# Side-chain substitutions in a minibinder against holo-[acyl-carrier-protein] synthase

A lone histidine sits among phenylalanines and basic residues at the binding site on holo-[acyl-carrier-protein] synthase from Bacillota. A 64-residue helical minibinder was varied against this site. All structures and binding effects were computed rather than measured.

Target sequence: MYKIGVDMTTVSRIEKSSEKPNFLAHVFTQRELDAFYHRDKPKFASLAANFAAKEAFSKALGTGIRAFGFNDVEILRDELGAPYFNFYGKAAEIVSLGGYSAQVSLSHEGDTAIAMVLLEKTKNIINL

Starting binder: MTTEEYIEKAVEELKDELPSMTRTDKMFAAWDIAVDLDPDGDLTNDEVNKARVKAYDRLEELQQ

Co-folded model of the target and the binder:
């Protein structure tokens, strides 16, 4: 069984909200922030794509973002630049109990970032 | 002033904009309200996320 979620986020809105002292820290994990700063400036397109991915994940689940915090869902890049999820807290619990594997694709152009999330519920493998 | 009273006042200040607010507008407004509760960084992520959800829910209720 597959579930799909998609979301778009405006890069400049993420940048504007980041002007509040603690916005980035409450939305993104420290590893996301560490990965997406260059010379002390946030990579806002990447952060917006991660924000969209958190929203798309909640849409794919059908629970809405109320079931878990934004920083329970972490999106990083591997050595080839491909995005991948890590889950914590309530989000990890939902994914584990539901037997989901999650994949994500990101894109951005101009002021728009988009994320698509594919959830697969597998019969034989629930992990990791 | 309680967190709930603060959220209610902040949401009320948006009442004139609310009829034209999209889901995304409400999401960002809810984040702004919730983060403004924590100017010094003393609240946990869970406390801020709960405030965000409460603010978003109030915006949806008033919009209807």
């Amino acid at each position: 069984m597959y579930k799909i979620g998609v979301d778009m986020t405006t890069v400049s809105r993420i940048e504007k909200s980041s002007e509040k002292p603690n916005f980035l820290a409450h939305v993104f994990t420290q590893r996301e922030l560490d990965a997406f700063y260059h010379r002390d400036k946030p990579k806002f397109a990447s952060l917006a794509a991660n924000f969209a991915a958190k929203e798309a994940f909640s849409k794919a689940l059908g629970t809405g973002i109320r079931a878990f915090g934004f920083n329970d869902v972490e999106i990083l890049r591997d050595e080839l630049g491909a995005p991948y999820f890590n889950f914590y807290g309530k989000a990890a619990e939902i994914v584990s109990l539901g037997g989901y594997s999650a994949q994500v694709s990101l894109s951005h152009e101009g002021d728009t970032a988009i994320a698509m999330v594919l959830l697969e519920k597998t019969k034989n493998i629930i992990n990791l | 002033m309680t967190t709930e009273e603060y959220i209610e006042k902040a949401v009320e200040e948006l009442k004139d904009e609310l009829p034209s607010m999209t889901r995304t507008d409400k999401m960002f407004a809810a984040w702004d309200i919730a983060v403004d509760l924590d100017p010094d960084g003393d609240l946990t992520n869970d406390e801020v996320n709960k405030a965000r959800v409460k603010a978003y829910d109030r915006l949806e209720e008033l919009q209807q």

Initially, binder helix 2 placed F28 and W31 against a hydrophobic patch that included target F23 and F51. The following loop and helix 3 reached the histidine, target H26, and helix 3 continued to target I65 and R66. All substitutions were in the binder, and each round was compared with the parent, the best design up to that point.

## Round 1: G41F+T44Q

G41F+T44Q was predicted to bind more weakly. In the binder loop, F41 covered target N22, A25 and H26, but Q44 made no lasting contact, and binder D36 and N45 lost packing. The parent was kept.

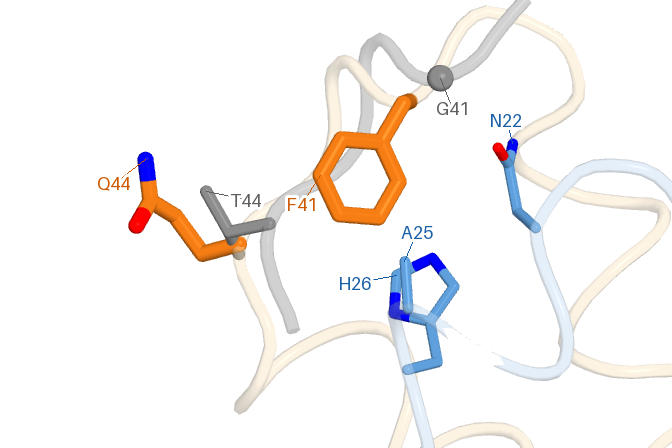
G41F+T44Q beside target N22, A25 and H26, with old side chains gray, new ones orange and target residues blue. In every panel, a dashed line is a polar contact in that particular model; the text follows the consensus of the predictions, so the two can differ.

## Round 2: R23N+D36V+G41T+R52K

R23N+D36V+G41T+R52K was expected to be a much weaker binder and was discarded. Binder N23 and V36 gave up salt bridges to target E55 and K20, respectively, and K52 reached target I65 but no longer F70. New packing of binder T41 on target N22 apparently could not compensate.

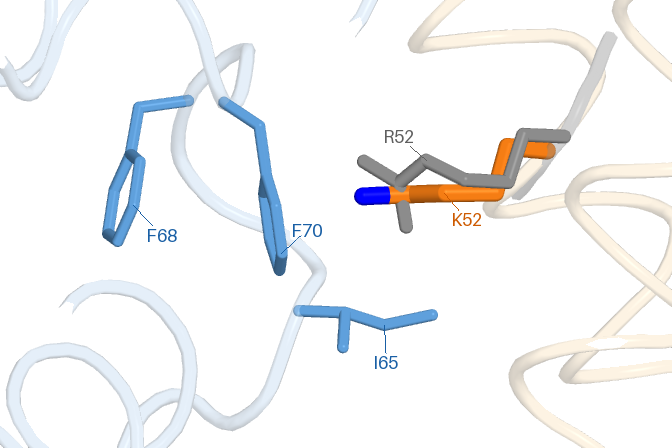
R52K with target I65, F68 and F70.

## Round 3: W31M+D32Y

W31M+D32Y was predicted to bind more tightly and became the parent. In helix 2, M31 kept the tryptophan's contacts with target F23, F51 and F70. Binder D32 had packed only on target K20, whereas Y32 also packed on target S17 and F23 and hydrogen-bonded to S17. Tyrosine plausibly suited this mixed polar and nonpolar surface, although neither substitution was tested alone.

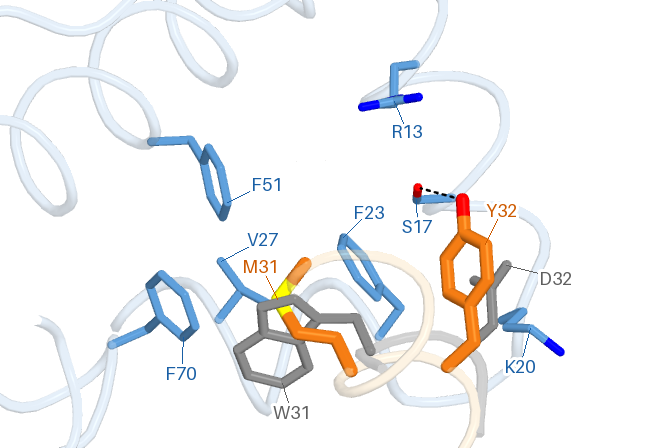
W31M+D32Y against target S17, K20, F23, F51 and F70.

## Round 4: M31Q+Y32D+V35D+N49F

M31Q+Y32D+V35D+N49F was predicted to be highly damaging and was dropped. Binder Q31 lost target F51 and F70, and D32 traded the tyrosine's broad contacts for a salt bridge to target K20. Binder D35 hydrogen-bonded to target H26, and F49 spread over target residues 66–69. These gains probably did not offset putting polar groups against target F23.

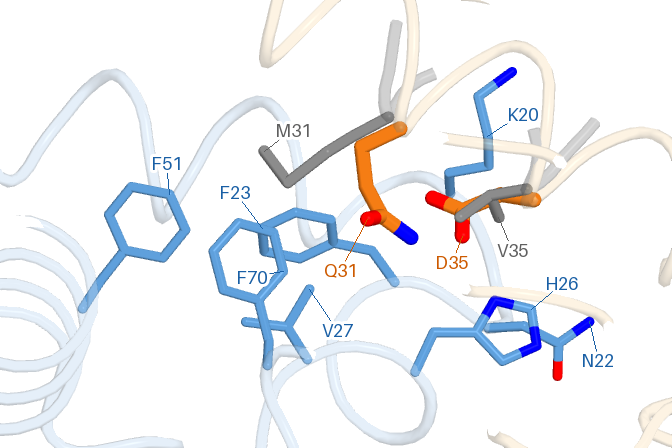
V35D and M31Q near target F23, H26, V27 and F51.

## Round 5: D36N+G41R+N45Y+R52P

For D36N+G41R+N45Y+R52P, far weaker binding was predicted, and the parent stood. No reliable bound arrangement emerged, so the new contacts could not be assessed. Proline may have disrupted helix 3, where binder R52 had hydrogen-bonded to the backbone of target I65.

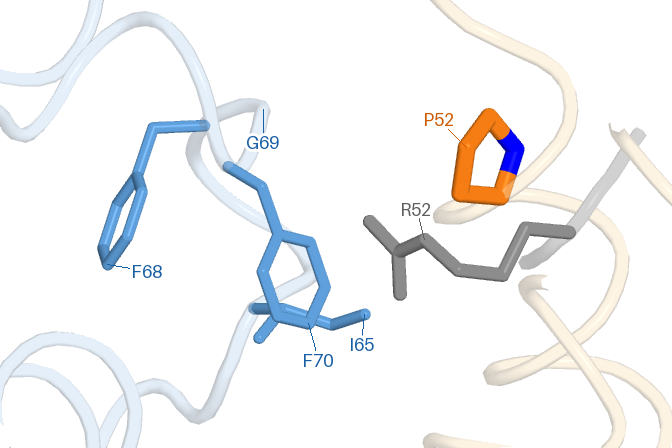
R52P near target I65, G69 and F70.

## Round 6: Y32L+G41A+V53P

Y32L+G41A+V53P was expected to be a far weaker binder and was set aside. Binder L32 preserved the tyrosine's packing but could not hydrogen-bond to target S17. Binder P53 still met target R66 but may have strained helix 3. In the loop, A41 made no stable contact, and D38 lost its hydrogen bonds to target N22 and H26.

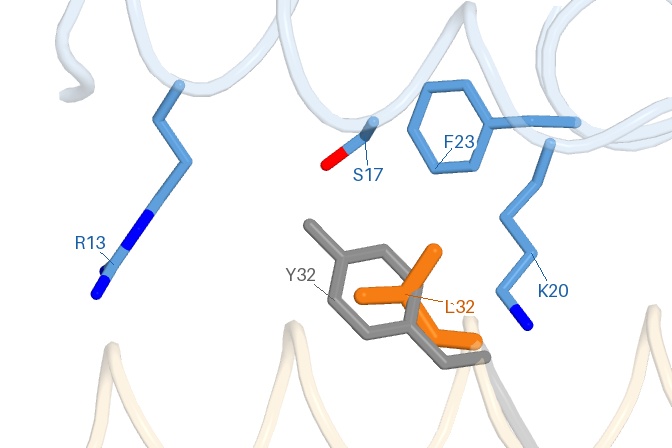
Y32L with target S17, K20 and F23.

## Round 7: R23K+R52A

R23K+R52A was predicted to bind much more weakly, leaving the parent in place. Binder K23 made no persistent contact. Binder A52 lost the arginine's backbone hydrogen bond to target I65 and its packing on target F70, suggesting that alanine was too small to fill this space.

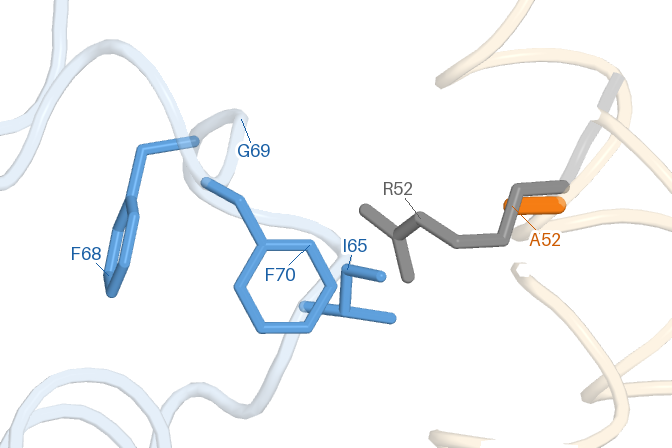
R52A beside target I65 and F70.

## Round 8: Y32R+V35H

Y32R+V35H was predicted to be strongly damaging and was not retained. Binder R32 only grazed target K20, and H35 lost the valine's contact with target F23. Hydrogen bonds from binder D38 and N45 to target H26 also disappeared. Arginine was probably a poor match for this already basic surface.

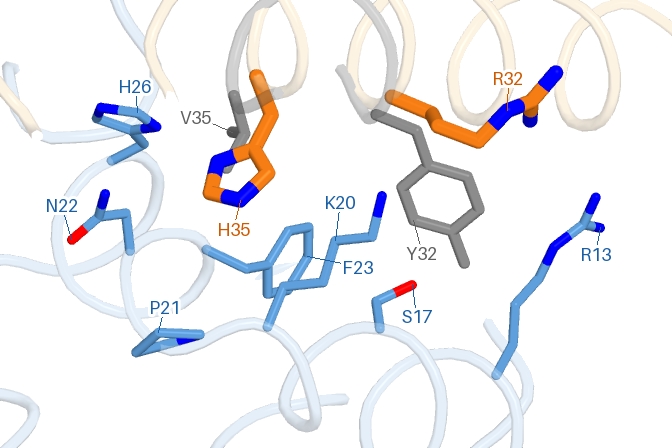
V35H and Y32R near target K20, N22, F23 and H26.

## Round 9: M27I+N45D+R52F+D57N

M27I+N45D+R52F+D57N was expected to be a stronger binder and was carried forward. Binder F52 exchanged the arginine's hydrogen bond for packing on both target I65 and F70, while position 27 shifted from target F70 to I65. Binder D45 kept the hydrogen bonds to target H26 and N71, and N57 replaced a salt bridge to target R66 with a hydrogen bond. Better nonpolar coverage of target I65 was a plausible, but not isolated, cause.

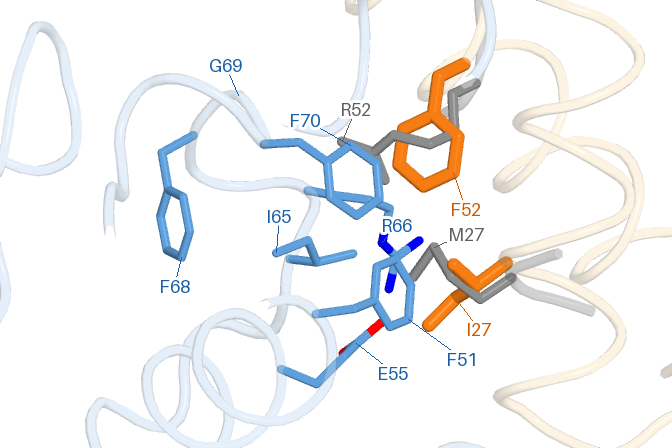
R52F and M27I around target I65 and F70.

## Round 10: E12L+R58L

E12L+R58L was predicted to be tolerated, with no clear gain, so the parent remained. These positions, in helices 1 and 3, made no sustained target contact before or after substitution.

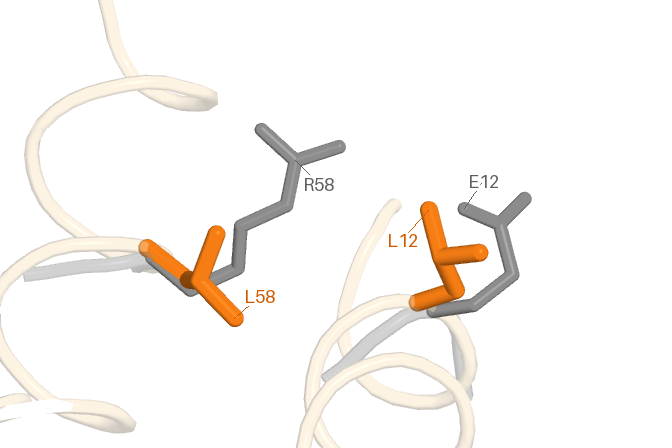
E12L+R58L, with no target residue close enough to be drawn.

## Round 11: E13D+S20G+R58L

E13D+S20G+R58L left predicted binding essentially unchanged and was not adopted. Like position 58, the helix 1 positions stayed out of the interface.

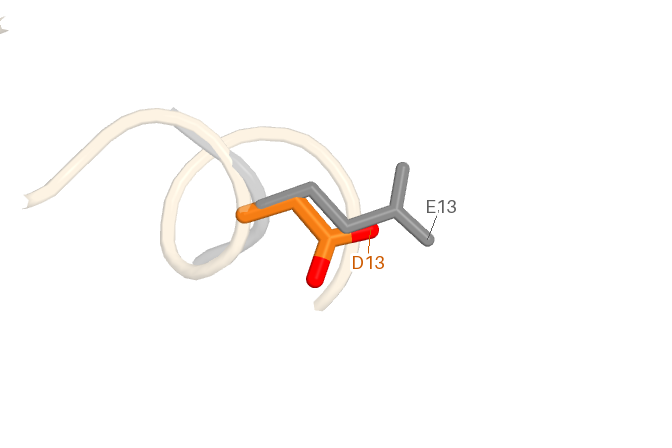
E13D, with no target residue near enough to appear.

## Round 12: R23E+K26L+R58L

R23E+K26L+R58L was predicted to be advantageous and became the parent. None of the new side chains held a target contact. Binder R23 had paired with target E55 but also lain near target K59, so removing positive charge from helix 2 may have eased repulsion. Because R58L had appeared in neutral rounds, the benefit more likely came from R23E, K26L or both.

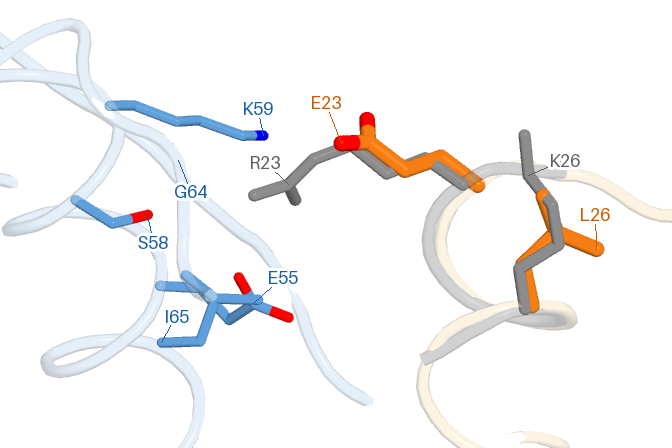
R23E and K26L near target E55, K59 and I65.

## Round 13: D25N+F28Y+F52Q+Y56F

D25N+F28Y+F52Q+Y56F was predicted to bind far more weakly and was discarded. Binder N25 lost the salt bridge to target R13, and Q52 scarcely reached target I65 and F70. Binder Y28 and Y32 both lost target F23, whereas F56 still packed on target R66. The damage may have reflected several weakened anchors.

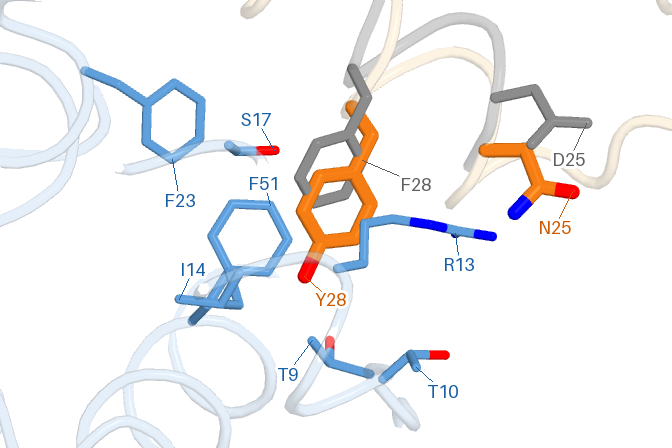
F28Y and D25N with target T9, R13, F23 and F51.

## Round 14: T24Q+F28Y

T24Q+F28Y was expected to bind about as well as the parent, which was kept. Unlike the threonine, binder Q24 hydrogen-bonded to target T9, E55 and the M8 backbone. Binder Y28 also bonded to target T9 but left target F23. The added hydrogen bonds brought no predicted gain, perhaps because burying polar groups costs their hydration.

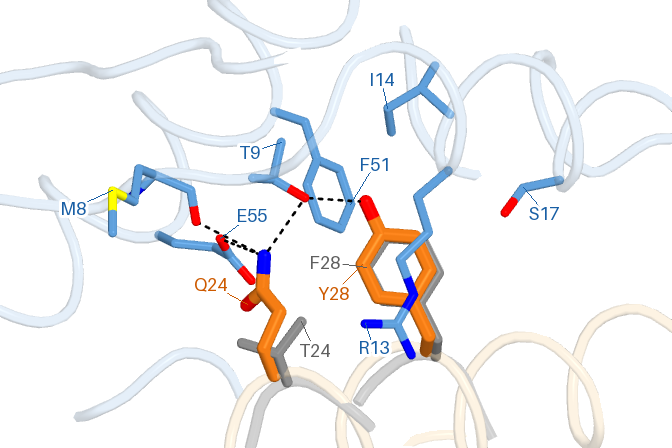
F28Y and T24Q beside target M8, T9, F51 and E55.

## Round 15: F28L+F52Y

With F28L+F52Y, a much weaker binder was expected, and the parent stood. The smaller L28 lost target I14. Binder Y52 kept the phenylalanine's packing, added target R66 and hydrogen-bonded to the target I65 backbone. The contacts pointed toward underfilling at position 28, but a cost from the new hydroxyl could not be excluded.

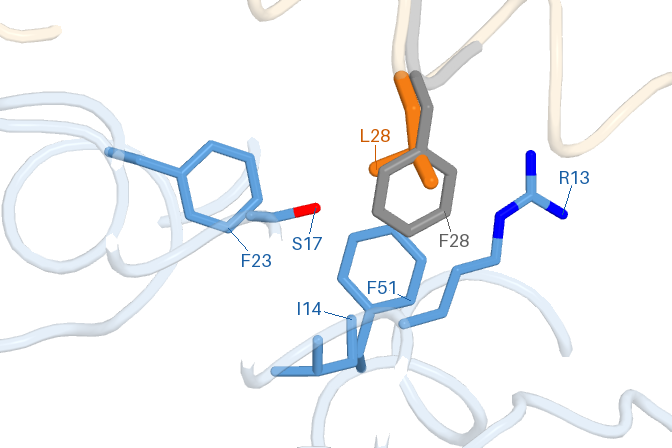
F28L among target R13, I14, F23 and F51.

## Round 16: D25E+D38E+L43F

D25E+D38E+L43F was predicted to be severely damaging and was dropped. The complex was too uncertain to show new contacts. Lengthening binder D38 or enlarging L43 could have disturbed the loop's fit against target N22 and H26, and D25E altered the partner of target R13.

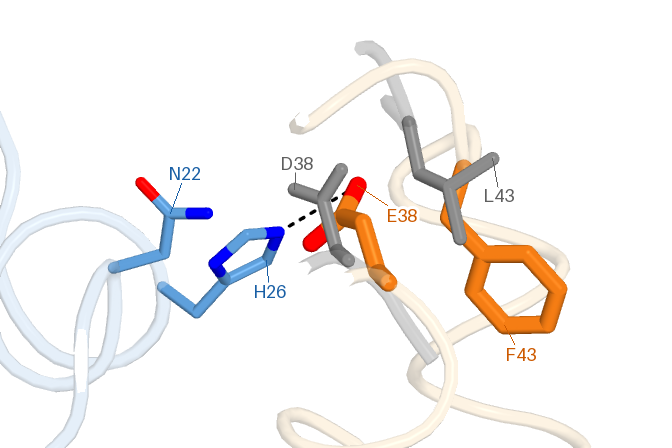
D38E and L43F near target N22 and H26.

## Round 17: D25E+D45E

D25E+D45E was predicted to bind much more weakly and was not kept. Binder E25 retained the salt bridge to target R13, while E45 bonded to target N71 but no longer to H26. Charge was unchanged, so side-chain length appeared to matter at one or both positions.

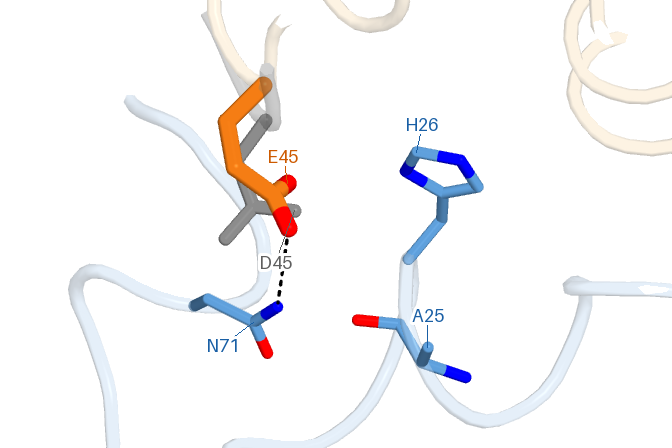
D45E with target A25, H26 and N71.

## Round 18: L43T+V53A

L43T+V53A was expected to be a weaker binder, and the parent was retained. Binder T43, like the leucine, only brushed target H26, and A53 still packed on target R66. Binder D36 lost packing on target K20, but the contacts offered no clear explanation.

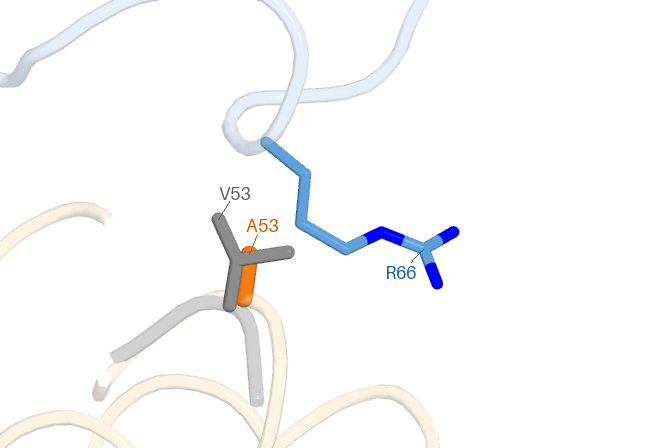
V53A beside target R66.

## Final design and site preferences

The best design came from round 12 and carried W31M+D32Y, M27I+N45D+R52F+D57N and R23E+K26L+R58L. It was predicted to bind far more tightly than the starting binder, with a confidently modelled interface.

Final binder: MTTEEYIEKAVEELKDELPSMTETDLIFAAMYIAVDLDPDGDLTDDEVNKAFVKAYNLLEELQQ

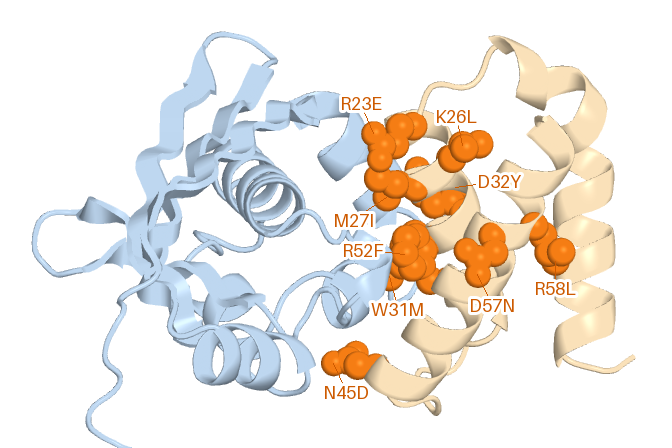
The final complex, with the target pale blue, the binder pale orange and side chains that differ from the start as orange spheres.

Because substitutions were made in groups, individual preferences remained inferences. The predictions favored a nonpolar center: binder F28, M31 and V35 around target F23, with F28 reaching target I14 and F51, and binder I27 and F52 over target I65. Binder Y32 supplied both a ring for packing and a hydroxyl for target S17.

At the edges, the predictions favored short acidic side chains: binder D25 for target R13, D36 for target K20, and D38 and D45 for target H26. Binder V53, Y56, N57 and E60 surrounded target R66.

Disfavored designs included those with proline in helix 3, a small or flexible polar residue in place of F52, leucine at 28, arginine at 32, or glutamate in place of the interface aspartates. Overall, the predictions favored a well-filled hydrophobic patch, closely fitted polar partners around it, and little positive charge on helix 2.